Scientist: The target is the crossover junction endodeoxyribonuclease RusA from Planctomycetota: MLLVEVPHPPSINHYWRRVGPRTLISKGGREFRRDVCRLLRDMEVRPITGPLSVDVLIHPPDRRRRDIDNVLKALLDALQHGGAYEDDNQIVDLSIHKRCPIKGGKAIVRIEETDGRLCPQLSPRK

The starting nanobody, numbered sequentially along its chain, is: QVQLVETGGGLVQPGGSLRLSCAASGFDISDHVMGWARQVPGKGLEWVSYIYDEESTGYQDSVKGRFTISRDNAKSTVYLQMNSLKPEDTAVYYCATIVAVSRRYIRFTSWGQGTQVTVSS

Modelled complex:
């Protein structure tokens, strides 16, 4: 089980940048990834193996209209790079909730091992 | 002026119950992960429970099924109902704003002065 408060993730439109045929991480994306990775390193997080449940609670930085899922890719990428899990295909349950704005914004992430409520014959074979 | 004040500790026999309260002021508890940690004599600080809404709660394995965390946002108060108390639950209990928890790690931003819970026959 892991519970962590992280900075508000950048939207997917601001996480990657295209430079010709290449897709690179933006400055804001690199800063977010670095901050998440530092938090997980300080916690001495070891990758959680097996099926995962991920719950996300988002406090946006303001009241501007935002699609709730715009932050998921950046968040899940940063958590993987920080070593919370090896592969996002381990996530069998995902929930995200939007709450009231907070100055600067934040997200609260809970990651738990689970047996999932999936059919056992669909479980990964490793 | 962030302040957290714990109450409700005391001496209780094994199998007994206590309810801890944490009065918060200077911030909105609904915007934070609130929780409890304990300082066990001769050991380090360990997390006990957290809550960030009524359905988003967590418990350390040693207290799961015996302890229940709740909050009342209108009263700015967090509660810990402790049932089936054991001598190993003897500790100073702190209310805190929590920013990170894992099996062996806890980080706070604010915490109170603590309340003593003693479970002894």
């Amino acid at each position: 089980m892991l519970l962590v408060e992280v900075p508000h993730p950048p939207s997917i439109n601001h996480y990657w940048r295209r430079v010709g045929p290449r897709t690179l991480i933006s400055k804001g994306g690199r800063e977010f990834r670095r901050d998440v990775c530092r938090l997980l390193r300080d916690m001495e997080v070891r990758p959680i193996t097996g099926p995962l449940s991920v719950d996300v609670l988002i406090h946006p930085p303001d009241r501007r209209r935002r699609d709730i899922d715009n932050v998921l890719k950046a968040l899940l990428d940063a958590l993987q790079h920080g070593g919370a899990y090896e592969d996002d295909n381990q996530i069998v349950d995902l929930s995200i909730h939007k709450r009231c704005p907070i100055k600067g914004g934040k997200a609260i992430v809970r990651i738990e091992e689970t047996d999932g409520r999936l059919c056992p014959q669909l479980s990964p074979r490793k | 002026q962030v302040q957290l004040v714990e109450t409700g500790g005391g001496l209780v026999q094994p199998g007994g119950s206590l309810r801890l309260s944490c009065a918060a002021s200077g911030f909105d508890i609904s915007d934070h992960v609130m929780g409890w940690a304990r300082q066990v004599p001769g050991k380090g600080l360990e997390w006990v429970s957290y809550i960030y809404d009524e359905e988003s709660t967590g418990y350390q394995d040693s207290v799961k099924g015996r302890f229940t965390i709740s909050r009342d946002n209108a009263k700015s108060t967090v509660y810990l109902q402790m049932n089936s108390l054991k001598p190993e639950d003897t500790a100073v209990y702190y209310c805190a704003t929590i920013v990170a928890v894992s099996r062996r790690y806890i980080r706070f931003t604010s915490w109170g002065q603590g309340t003593q819970v003693t479970v002894s026959s």

Colleague: The structures are computed, and every effect I describe comes from a model's assessment of the predicted interface, not from measurement.

Scientist: What does V33R in the binder's CDR1 do?

Colleague: Predicted affinity falls sharply. V33 rests against target L3 and I108, and with arginine the nanobody cannot be placed reliably. A long, charged side chain probably suits that hydrophobic patch poorly.

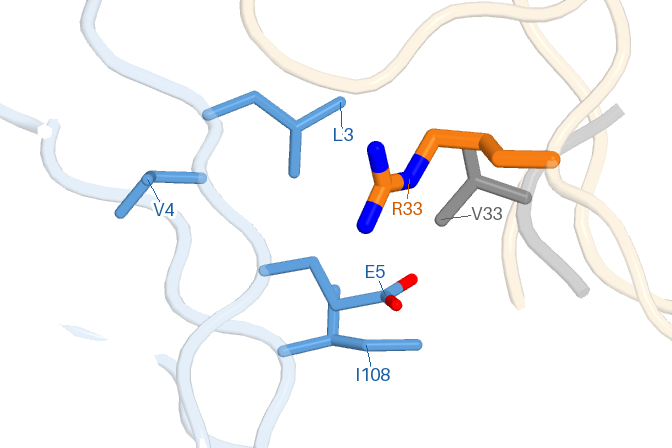
V33R near target L3, V4, E5 and I108, with the old side chain gray, the new one orange and target residues blue. Only one of the repeated predictions is pictured each time, with dashes for its possible hydrogen bonds; the discussion ignores those that don't recur across predictions.

Scientist: How about D53N in CDR2, with A100S and Y105R in CDR3?

Colleague: Predicted affinity is lower than the parent's. N53 gives up the salt bridge to target R99. S100 adds contact with target V4, R105 trades contact with target D42 for a salt bridge to E44, and binder S102 gains a hydrogen bond to the target's M43 backbone. Losing the R99 bridge may outweigh those gains, but the three effects cannot be separated.

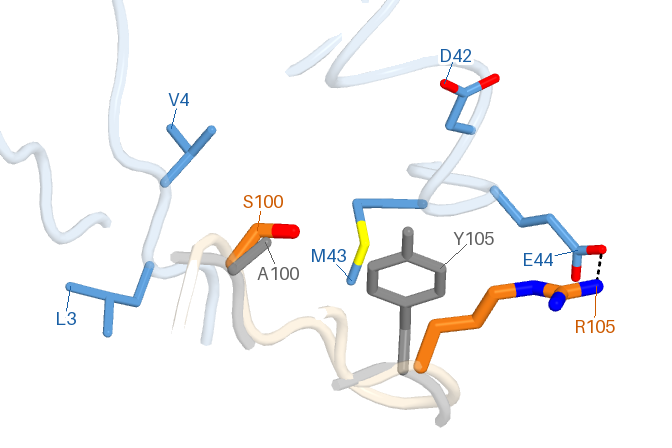
Y105R and A100S with target L3, V4, D42, M43 and E44.

Scientist: And A100Y on its own?

Colleague: That mutant has far lower predicted affinity. The parent's alanine lies against target M43, whereas tyrosine leaves no dependable model of the complex. I infer that there is too little room for a ring.

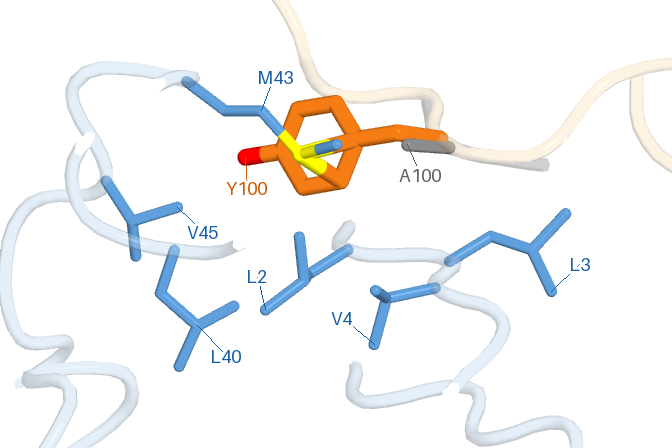
A100Y among target L2, L3, V4, L40, M43 and V45.

Scientist: What happens with E55W and S56T in CDR2, plus S102T in CDR3?

Colleague: Predicted affinity falls. The original residues make little contact. W55 only grazes target R110, T56 meets target L57, and T102 stays marginal. Meanwhile, binder Y52 loses its hydrogen bond to target D55 and its packing against L3, engaging target H59 instead. That rearrangement could be the cost, though no single mutation can be blamed.

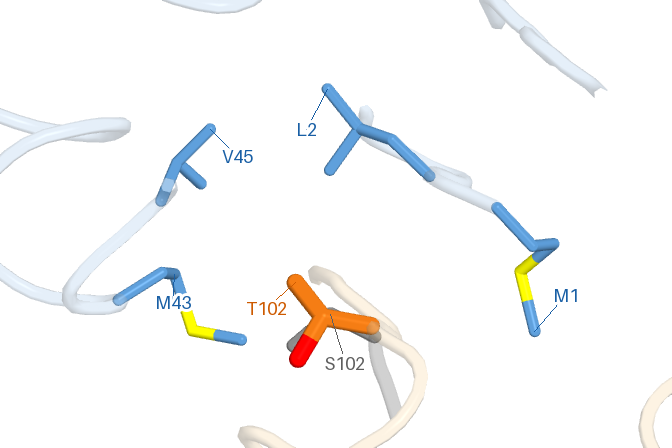
S102T with target M1, L2, M43 and V45.

Scientist: Back in CDR1, what about V33M?

Colleague: Predicted affinity is lower. Methionine keeps valine's contact with target L3 but loses I108. Binder Y52 again leaves target L3 and D55 for H59, and binder T57 loses its backbone hydrogen bond to target R110. Being hydrophobic seems insufficient here, and a compact, branched shape may fit better.

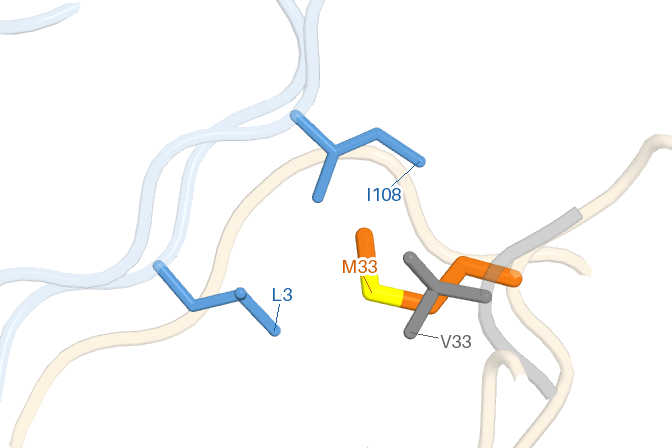
V33M beside target L3 and I108.

Scientist: How does T57I in CDR2 fare?

Colleague: It lowers predicted affinity. The backbone of T57 hydrogen-bonds to target R110, while I57 merely brushes that residue. Since the bond comes from the main chain, replacing the hydroxyl may act indirectly, through how this parent's loop sits.

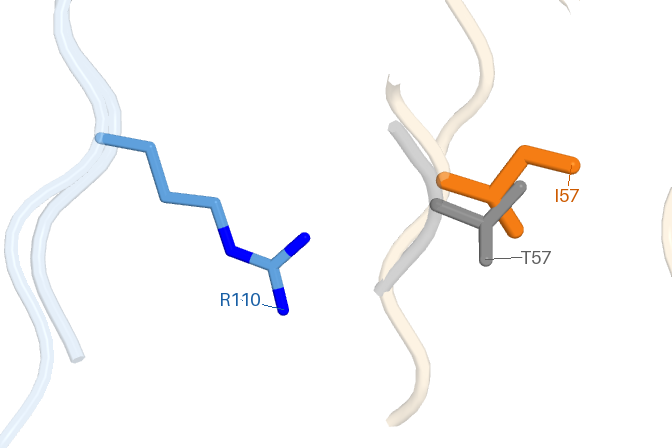
T57I beside target R110.

Scientist: What about its neighbor, with S56G?

Colleague: Predicted affinity rises, and this mutant becomes the parent. Serine only skims target D55 and R110, and glycine hardly reaches R110, but binder Y52 gains a hydrogen bond to that arginine. Removing the side chain may give CDR2 the room or backbone freedom to settle more favorably.

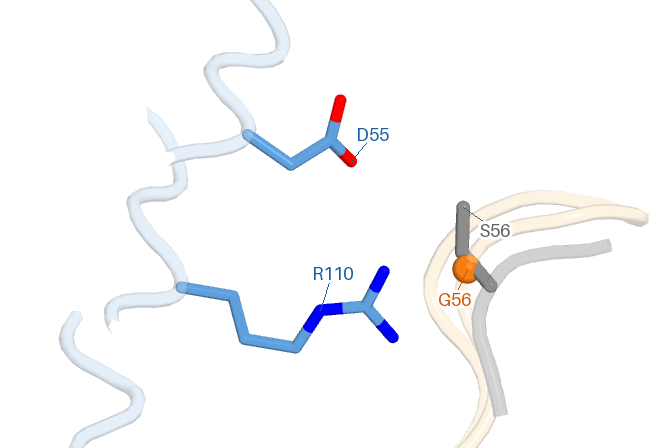
S56G with target D55 and R110.

Scientist: What does R103Q in CDR3 do to that parent?

Colleague: Predicted affinity is about the same, so arginine stays. Either residue makes only glancing contact with target M1, which suggests the charge contributes little in this parent.

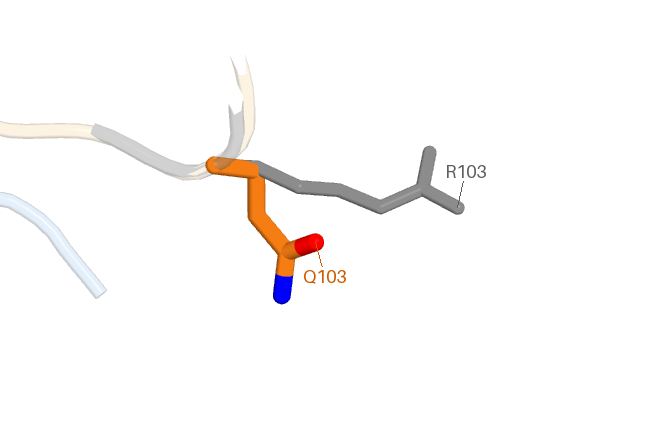
R103Q, with no target residue close enough to be drawn.

Scientist: Suppose V33I in CDR1 is combined with V99L and Y105R in CDR3?

Colleague: Predicted affinity is higher, and all three join G56 in the new parent. I33 keeps valine's branching and its contacts with target L3 and I108. L99 preserves the backbone-to-backbone hydrogen bond with target E5, while its packing moves from E5 to the helix residue L39. R105 keeps contact with target M43 and leaves D42 for a salt bridge with E44.

Elsewhere, binder Y50 gains a hydrogen bond to target R110, binder A100 meets target V4, and binder S102 bonds to the target's M43 backbone. The credit belongs to the combination, as Y105R makes the same bridge in the earlier mutant whose predicted affinity falls.

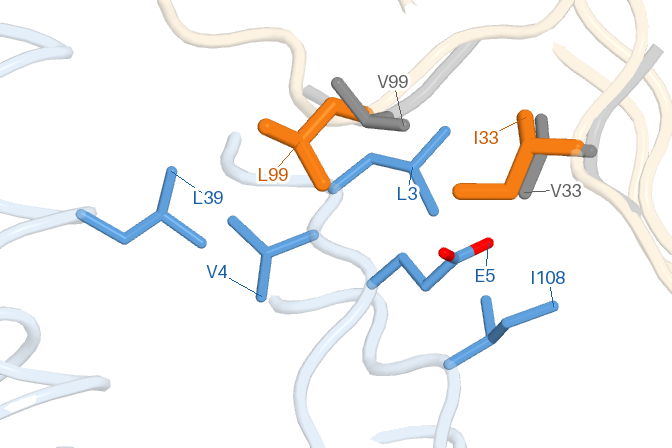
V99L and V33I with target L3, V4, E5, L39 and I108.

Scientist: What comes of Y50F in CDR2, with L99I and R107Q in CDR3?

Colleague: Predicted affinity holds steady, and the parent is kept. F50 lacks the hydroxyl that bonds to target R110, but still lies against L3 and R110 and adds M1. I99 retains the backbone bond to target E5 without packing against L39, and Q107 has less contact with target M43 than arginine does. The lost contacts appear either minor or compensated.

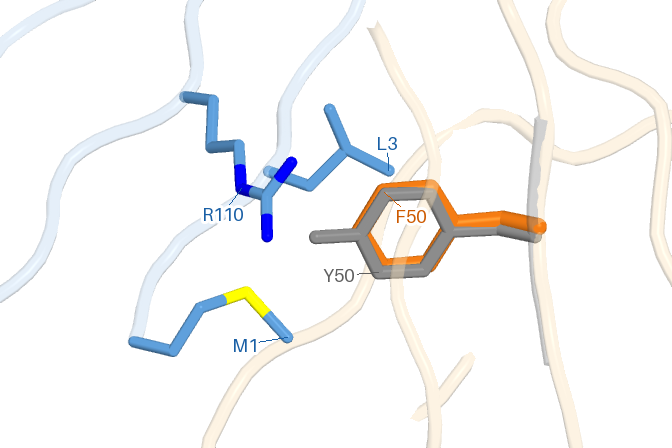
Y50F with target M1, L3 and R110.

Scientist: And T57M in CDR2?

Colleague: There is no real change in predicted affinity, so threonine remains. In this parent T57 no longer has a consistent target contact. Methionine restores the backbone hydrogen bond to target R110, so that bond alone does not explain the results at this position.

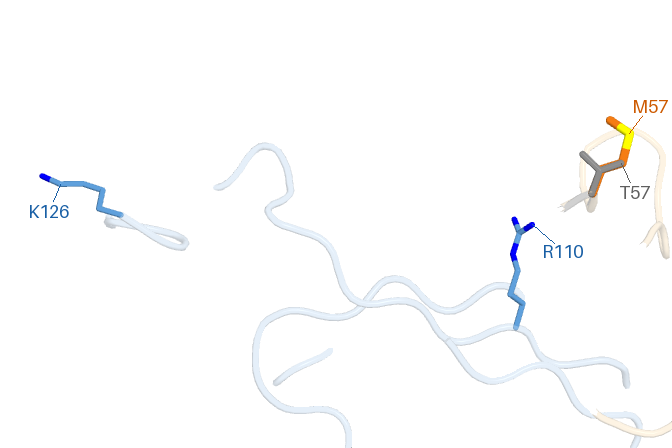
T57M with target R110 and K126.

Scientist: How does R104I in CDR3 compare?

Colleague: It matches the parent in predicted affinity and is not carried forward. R104 sits near another positive charge, target R46. Isoleucine removes that pairing and touches target E44, and the contacts don't explain why this brings no gain.

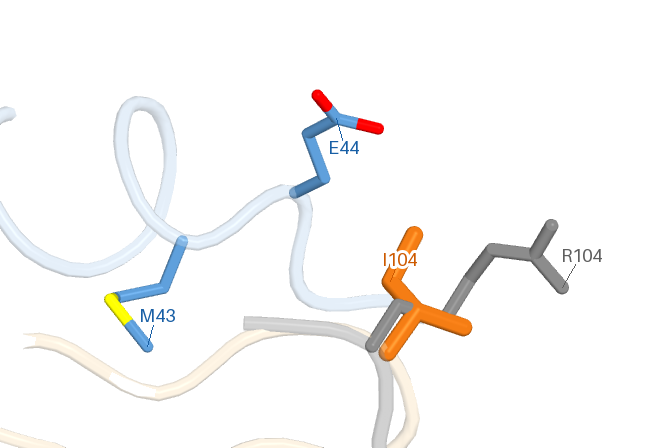
R104I near target M43 and E44.

Scientist: What about D31I in CDR1, with V101A and S102T in CDR3?

Colleague: Predicted affinity stays level, leaving the parent in place. I31 adds target H59 to the existing contacts with target I102 and K106. A101 loses packing against target L3 but keeps their backbone hydrogen bond, while T102 loses serine's bond to the target's M43 backbone. Gains and losses may cancel, or each may be small.

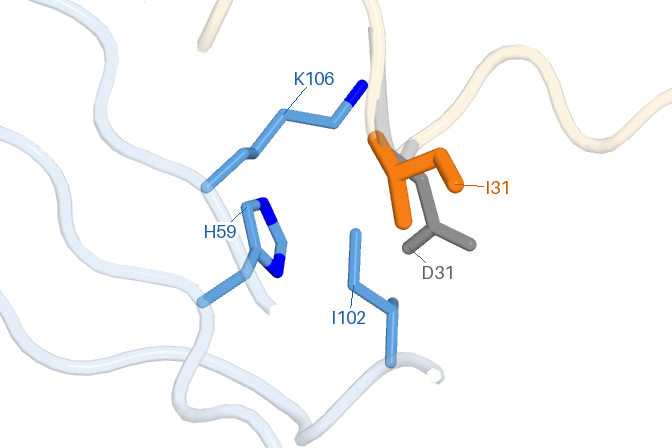
D31I with target H59, I102 and K106.

Scientist: What if CDR2 takes Y50F, Y52N and D53S together?

Colleague: Predicted affinity falls steeply. The parent's Y52 lies against target L3, L57, I108 and R110 and hydrogen-bonds to D55, whereas the smaller asparagine makes no lasting contact. S53 loses the salt bridge to target R99, although binder E54 takes it over, and F50 keeps its ring on target L3 and R110. Losing Y52 is therefore the likeliest cause, but this mutant does not isolate it.

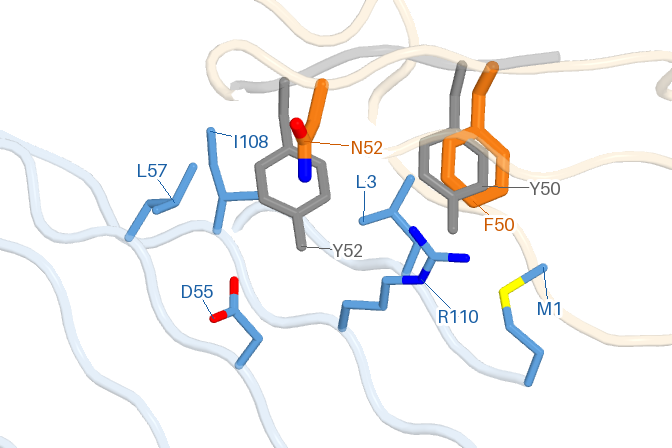
Y50F and Y52N with target M1, L3, D55, L57, I108 and R110.

Scientist: What is the effect of R107M in CDR3?

Colleague: Predicted affinity is essentially unchanged, and the parent stands. Both side chains rest on target M43. The starting design's salt bridge from R107 to target D42 is already absent, so methionine can probably stand in for arginine's nonpolar stem.

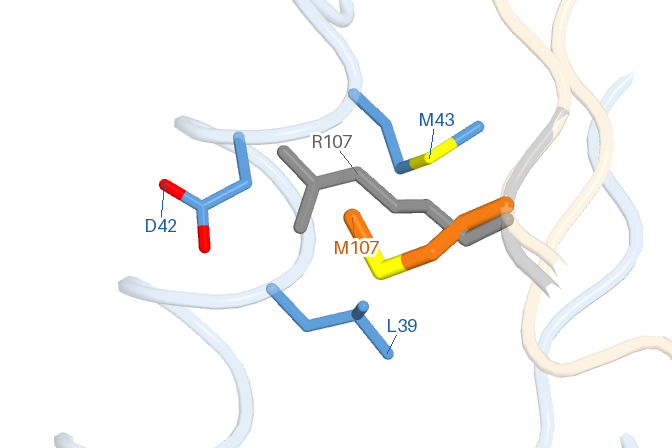
R107M near target L39, D42 and M43.

Scientist: And S30N and D31N in CDR1, with Y59F in CDR2?

Colleague: Mutant and parent have similar predicted affinity, so none is adopted. Binder position 30 still only grazes target H59, and neither ring at binder position 59 makes steady contact. N31 adds packing against target H59 while keeping the contact with I102 and the backbone bond to K106, neither of which needs aspartate's charge.

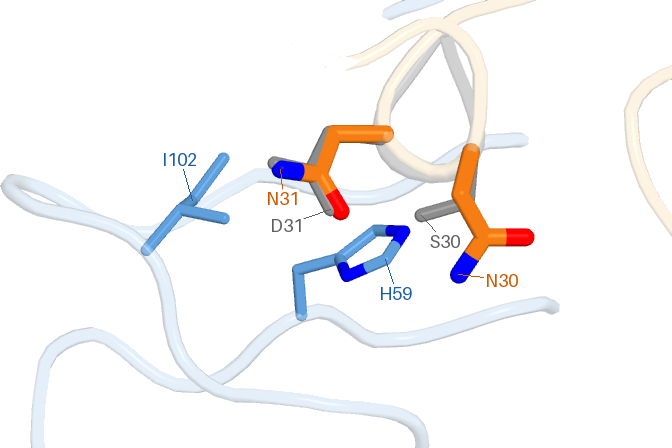
D31N and S30N with target H59 and I102.

Scientist: What does R104H in CDR3 give?

Colleague: About the same predicted affinity, so R104 stays. Histidine avoids the like-charge pairing with target R46 but finds no stable partner. Together with R104I, this suggests that any repulsion there costs little.

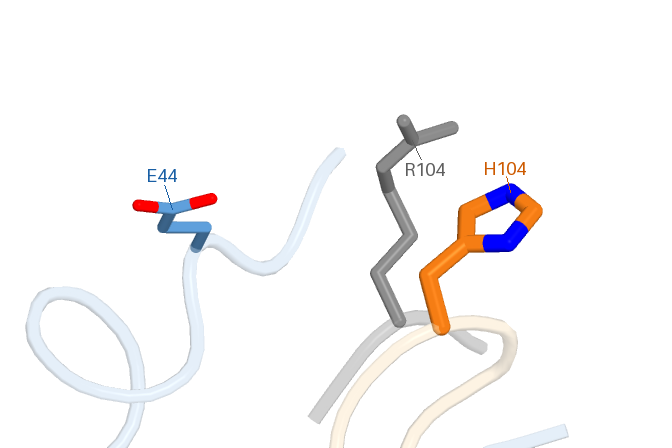
R104H near target E44.

Scientist: Which design is best overall?

Colleague: The one carrying V33I, S56G, V99L and Y105R. Its predicted affinity is far higher than the starting nanobody's, and its interface is modelled with confidence. Its sequence is: QVQLVETGGGLVQPGGSLRLSCAASGFDISDHIMGWARQVPGKGLEWVSYIYDEEGTGYQDSVKGRFTISRDNAKSTVYLQMNSLKPEDTAVYYCATILAVSRRRIRFTSWGQGTQVTVSS

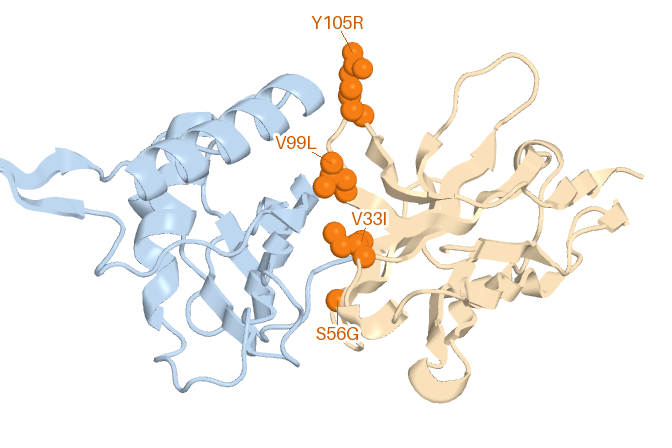
The whole final complex, with the target pale blue, the binder pale orange and the side chains changed by V33I, S56G, V99L and Y105R as orange spheres.

Scientist: So what does this target want from a binder?

Colleague: The predictions favor hydrophobic cover for the target's strand residues L3, L57 and I108. The binder supplies it with a branched aliphatic residue at 33, an aromatic ring at 50, and Y52, which also hydrogen-bonds to target D55. Nearby, they favor glycine at binder position 56 and appear to favor an acid at 53 facing target R99.

In CDR3, the favored design pairs the backbones of 99 and 101 with target E5 and L3, and tucks a small residue at 100 against target V4 and M43. Binder L99 reaching target L39 and binder R105 pairing with target E44 are favored as a set with I33. Binder positions 31, 103, 104 and 107 tolerate the replacements tried, without predicted gain.

The predictions argue against arginine or methionine at binder position 33, a bulky ring at 100 and, at least in the starting design, isoleucine at 57. They also disfavor the mutants that remove Y52 or draw it away from target L3 and D55.